Changing a nanobody against a Bacteroidota general stress protein

The target was the general stress protein FMN-binding split barrel domain-containing protein from Bacteroidota.

Target sequence, possibly a single domain: MSIENLTHTKAIEKLKELSESARICMFCTNLTELPMNSRPMSLQECDNQGNLWFISSAESNKNFEIKEENKVQLFFMNNSNSEYLSIYGKAFIYKDKNTIEEQWSSLANAWFEEGKDDPKVTVIRVTPEETYYWDTKAGKFITMMSFVGAALTGSTTDNSDGVEGNLNIR

Starting nanobody, numbered sequentially along the chain: QVQLQESGGGLVQPGGSLRLSCAASGSSVSDLPTGWYRQPPGKQREWVATIHKSGKTRYADSVKGRFAISRDNAKNTVYLQMNDLKPEDTAVYYCNAISPAFLSWGQGTQVTVSS

All the structures and binding effects here were predicted by computer, and none was measured.

1. P100Q+L103V changed two CDR3 residues of the starting nanobody. P100 had rested against the target's P40 and W111, and L103 against its L107. The design scored above the start and became the baseline. Q100 made a backbone hydrogen bond to W111, V103 kept the L107 contact, and the binder's A101 gained contacts with target strand residues I24, M41 and S42. Replacing proline frees a backbone NH and loosens a loop, which may have let CDR3 settle against the strands.

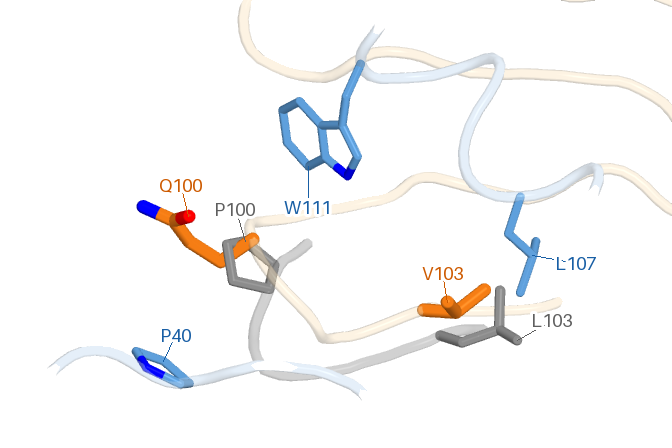
P100Q+L103V near target P40, L107 and W111, with old side chains in gray, new ones in orange and target residues in blue. Dashes in these pictures mark polar contacts in a single prediction; a bond that most other predictions lack is treated as absent in the text.

2. P33L+R58K altered CDR1 and CDR2. P33 had touched the target's helix at A110 and W111, while R58 lay along its loop at E113 and E114. This scored far below the baseline, with no reliable binding pose. Lysine kept the positive charge, so charge alone did not preserve the fit. Leucine may have crowded the helix, but the two effects could not be separated.

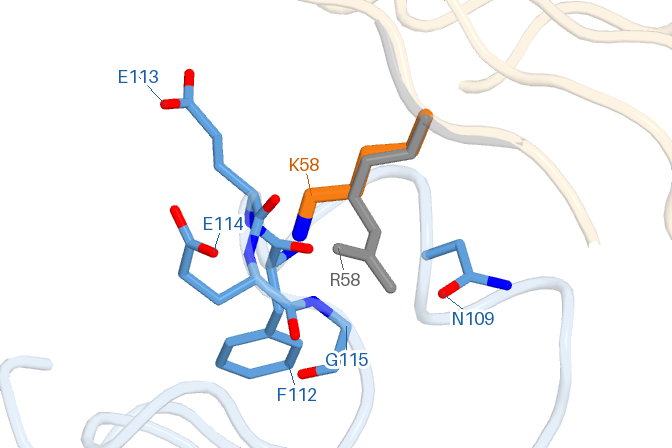
R58K, laid onto the earlier design's pose, near target N109, E113 and E114.

3. P33I+F102Y replaced the same proline beside target A110 and W111, along with a CDR3 phenylalanine that touched target I24. The score fell far below the baseline, and the nanobody could not be placed with confidence. Two failures involving position 33 suggested that proline's compact, rigid ring mattered, though each came with a second change.

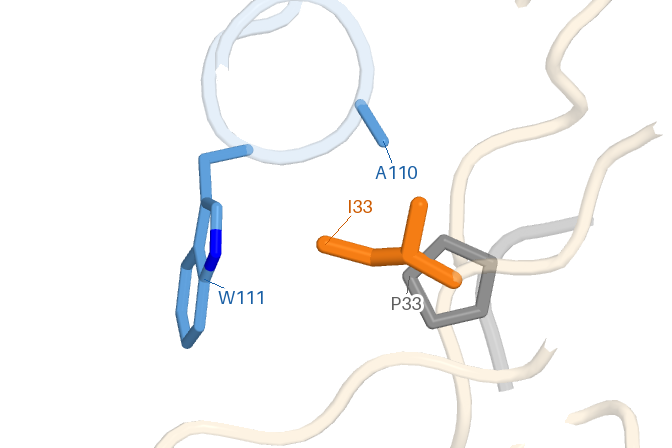
P33I beside target A110 and W111.

4. In R58N+N96L, the arginine beside target E113 and E114 was shortened, and a CDR3 asparagine that only grazed target L107 became hydrophobic. The pair scored far below the baseline. No dependable complex emerged, leaving no contacts to show which change was responsible.

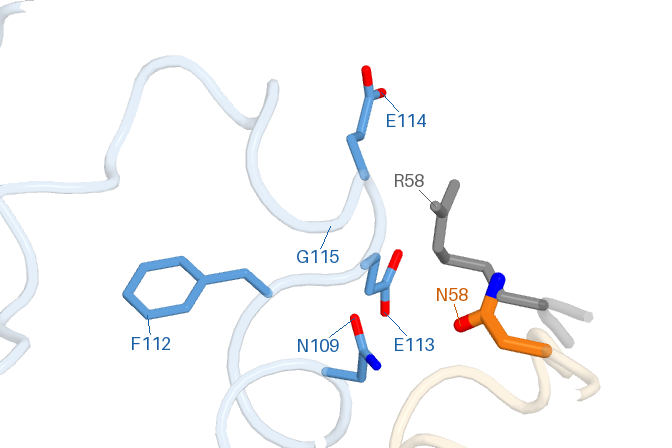
R58N near target N109, E113 and E114.

5. R58Y+I98R put a ring in place of the arginine by target E113 and E114, and a charge in place of CDR3's I98, which had nestled against target L107, A110 and W111. It came in far below the baseline, without a trustworthy pose. Burying a long, charged side chain against that hydrophobic helix face would likely be costly, although the tyrosine may have contributed.

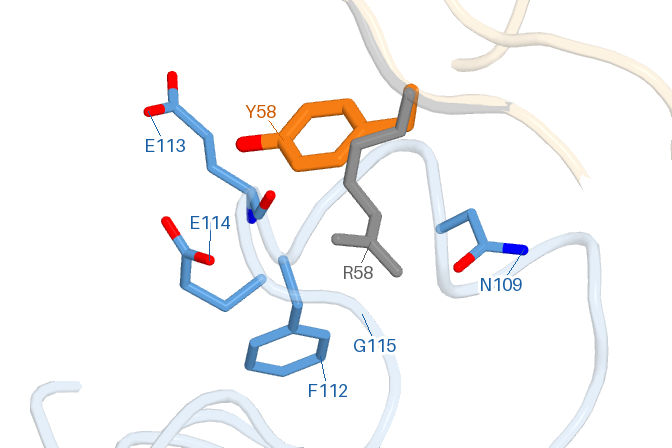
R58Y, laid onto the earlier design's pose, near target N109, E113 and E114.

6. H52F+I98F introduced two phenylalanines. H52 in CDR2 had hydrogen-bonded to the backbone of target A110 and touched A110 and E113, while I98 met target L107, A110 and W111. The design scored far below the baseline. F52 reached A110, F112 and E113 but could not make the hydrogen bond, and F98 retained only A110. The binder also lost its P33 contact with target A110, its Y37 bond to the target's S106 backbone and its A101 contact with target S42. The larger rings may have propped the surfaces apart.

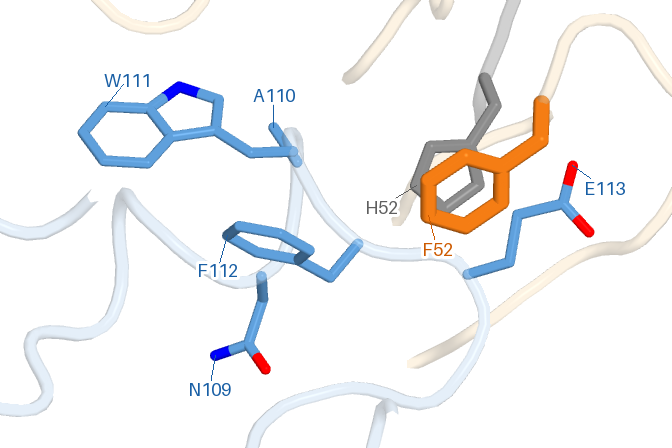
H52F among target A110, F112 and E113.

7. I98D+A101L changed both the isoleucine on target L107, A110 and W111 and the alanine tucked against target I24, P40, M41 and S42. Its score was far below the baseline, and the binding geometry was uncertain. Aspartate on a hydrophobic patch and leucine in a space filled by alanine were both plausible causes.

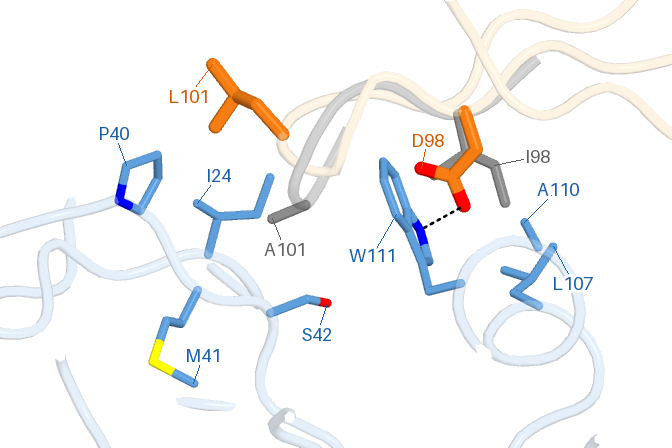
I98D+A101L with target I24, P40, M41, S42, L107, A110 and W111.

8. R58T+F102L shrank the residues touching the target's E113 and E114 and its I24, respectively. This scored below the baseline. L102 still met I24, but T58 hardly reached E113, and the binder's K56 lost its salt bridge to target E114. A looser hold on the acidic loop probably accounted for some of the drop.

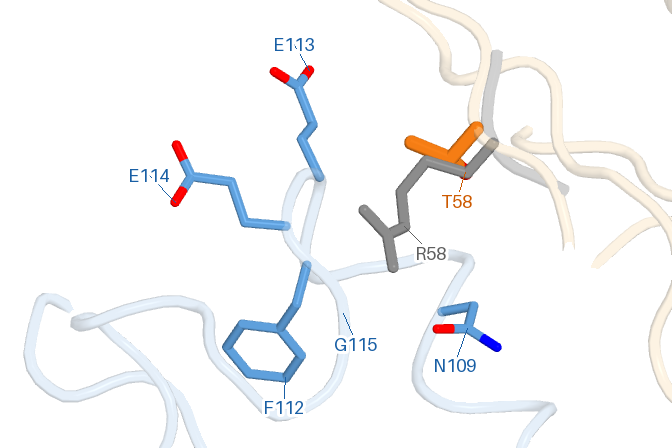
R58T near target N109, E113 and E114.

9. K56Y+N96L replaced the CDR2 lysine that lay against target E113 and formed a salt bridge with E114, plus the asparagine at the edge of target L107. The result scored far below the baseline and gave no convincing pose. Tyrosine could not supply the charge pairing, but N96L had now appeared in two failures and was also suspect.

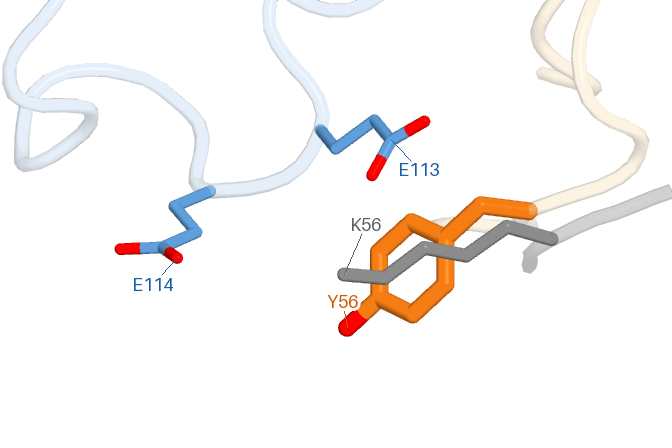
K56Y beside target E113 and E114.

10. T50V+S99Y changed two lightly engaged residues. T50 in CDR2 had brushed target N109 and A110, and S99 in CDR3 had brushed target W111. The design scored above the baseline and replaced it. V50 remained a marginal contact, Y99 had no consistent partner on the target, and the binder's R58 lost touch with target E113. The contacts did not explain the gain.

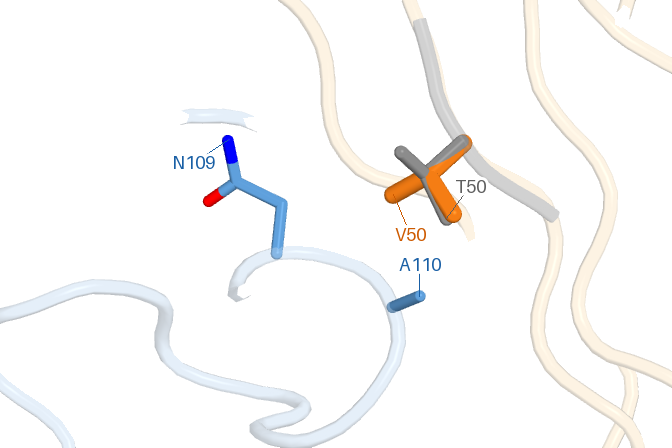
T50V beside target N109 and A110.

11. R58L+I98V came next. In the new baseline, R58 hydrogen-bonded to target N109 and touched E114, while I98 still met target L107, A110 and W111. The pair scored above the baseline and was carried forward. L58 lay against N109 and E113, and V98 kept L107 and A110. The binder's V50 now sat firmly on target N109 and A110. In the framework, Y37 bonded to target S106 itself instead of its backbone, while Y37 and W105 both lost target L107. The smaller side chains may together have let the helix seat closer to CDR2.

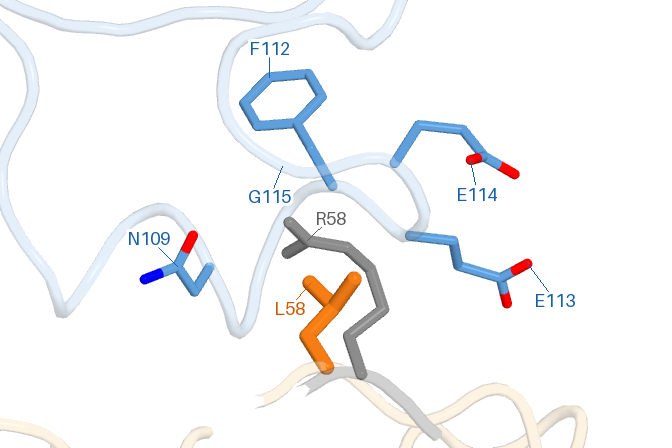
R58L near target N109, E113 and E114.

12. H52M+S54L replaced two polar CDR2 residues. H52 now hydrogen-bonded to the backbone of target N109 and touched A110, F112 and E113, and S54 hydrogen-bonded to target E113. The design scored far below the baseline, with no credible pose. Neither new side chain could replace those bonds, which probably helped hold CDR2 where the target's helix ran into its loop.

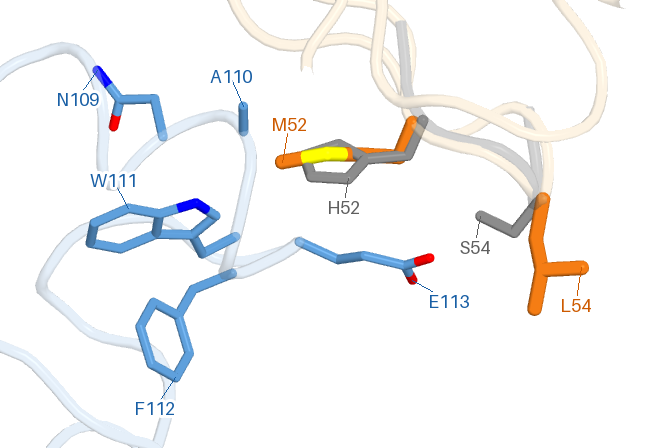
H52M+S54L, laid onto the earlier design's pose, near target N109, A110, F112 and E113.

13. V50T+Q100I restored threonine beside target N109 and A110 and replaced the glutamine whose backbone bonded to target W111. It scored below the baseline. T50 made only faint contact, and I100 touched target P40 without the W111 bond. The binder's V98 lost target L107, and its A101 lost target P40 and M41. New contacts from binder H52 to the target's A110 backbone and from binder L58 to target E114 apparently did not compensate. Isoleucine also has a backbone NH, so simply lacking proline was evidently not enough to secure the W111 bond.

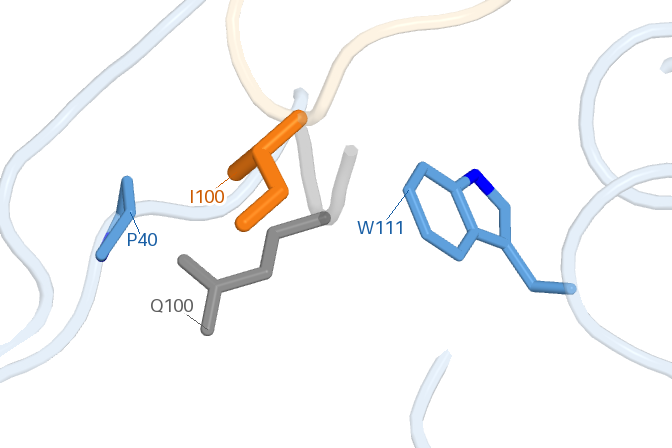
Q100I near target P40 and W111.

14. H52L+L58A changed the histidine that bonded to the target's N109 backbone and touched A110, F112 and E113, along with the leucine on target N109 and E113. The score landed far below the baseline, and the placement was unreliable. Every nonpolar replacement of H52 had now fared badly, consistent with a need for its hydrogen bond. Alanine at 58 may also have left a gap.

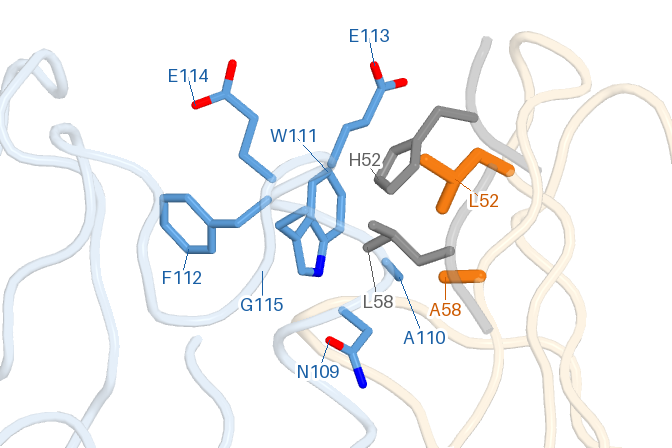
H52L+L58A near target N109, A110, F112 and E113.

15. S54R+A101S replaced the serine bonded to target E113 and the alanine against target I24, P40, M41 and S42. This scored below the baseline. R54 formed a salt bridge with E113, while S101 touched I24 and M41 and hydrogen-bonded to the backbone of P40 and S42. The contacts looked favorable and did not explain the loss, though the cost of stripping water from polar groups may have offset the new bonds.

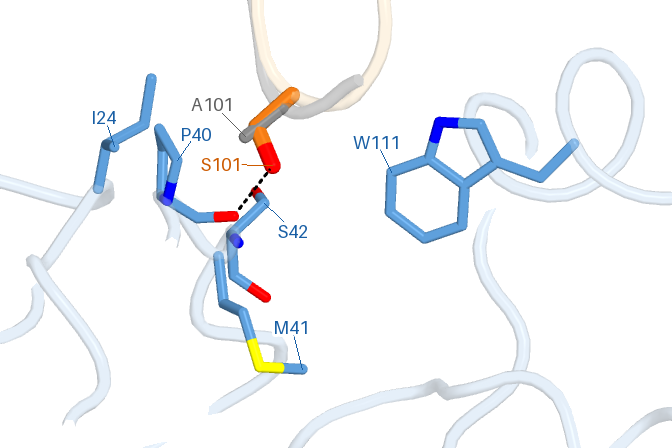
A101S against target I24, P40, M41 and S42.

16. S54W+V98L enlarged the serine bonded to target E113 and the valine on target L107 and A110. It scored far below the baseline, and no pose could be trusted. Tryptophan may have been too bulky beside the loop, or leucine, which branches farther from the backbone than valine or isoleucine, may have fitted the helix poorly.

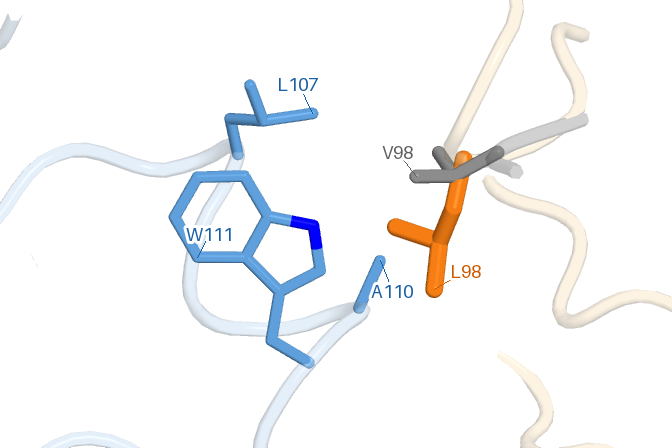
V98L, laid onto the earlier design's pose, near target L107, A110 and W111.

17. V98T+A101V changed the valine on target L107 and A110 and the alanine on target I24, P40, M41 and S42. The design scored about level with the baseline, which stayed in place. T98 kept only A110, while V101 retained all of alanine's partners. The binder's Y37 gained a bond to the target's L107 backbone, and its L58 gained target E114. Threonine's valine-like shape and the modest growth at 101 seemed tolerable together.

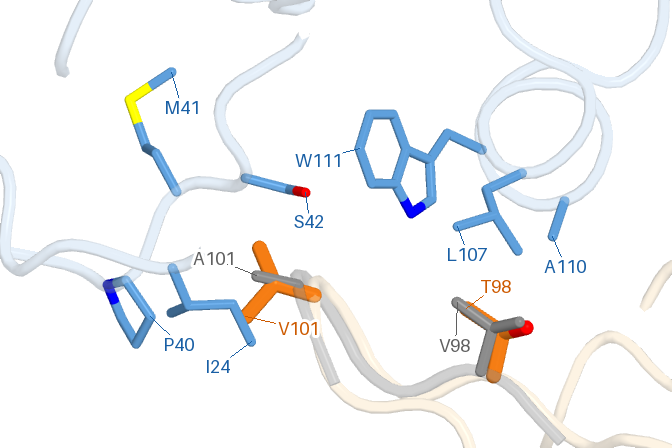
V98T+A101V with target I24, P40, M41, S42, L107, A110 and W111.

The best was design 11, carrying T50V+R58L+I98V+S99Y+P100Q+L103V. It scored far above the start and had a confidently predicted interface.

Final sequence: QVQLQESGGGLVQPGGSLRLSCAASGSSVSDLPTGWYRQPPGKQREWVAVIHKSGKTLYADSVKGRFAISRDNAKNTVYLQMNDLKPEDTAVYYCNAVYQAFVSWGQGTQVTVSS

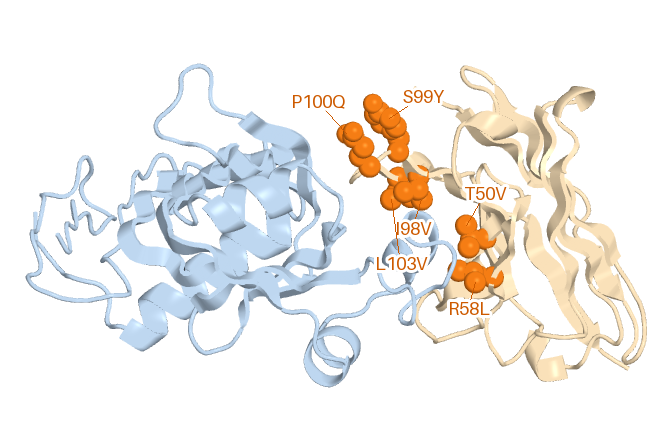
The whole final complex, with the target in pale blue, the binder in pale orange and side chains that differ from the start as orange spheres.

The changes all came in pairs, so preferences at single positions remain inferences. Along the target's helix, from S106 to W111, the predictions favored compact, mostly hydrophobic binder residues: P33, V50, V98 and V103, with framework Y37 and W47 meeting S106. Position 98 seemed to want branching close to the backbone, as in valine, isoleucine or threonine.

Where that helix ran into the acidic loop, the predictions favored H52 bonding to the target's backbone, a small S54 bonding to target E113 and a positive K56 pairing with target E114. Position 58 did not need a charge, and leucine against target N109 and E113 served well alongside V98.

On the target's strands, they favored a small nonpolar residue at binder position 101, alanine or perhaps valine, flanked by F102 on target I24 and P40 and by Q100 with its backbone bond to target W111.

The designs predicted to bind worst suggest avoiding charge, an aromatic ring or leucine at binder position 98, leucine at 96 or 101, large hydrophobic side chains at 33 or 54, and the loss of H52 or K56.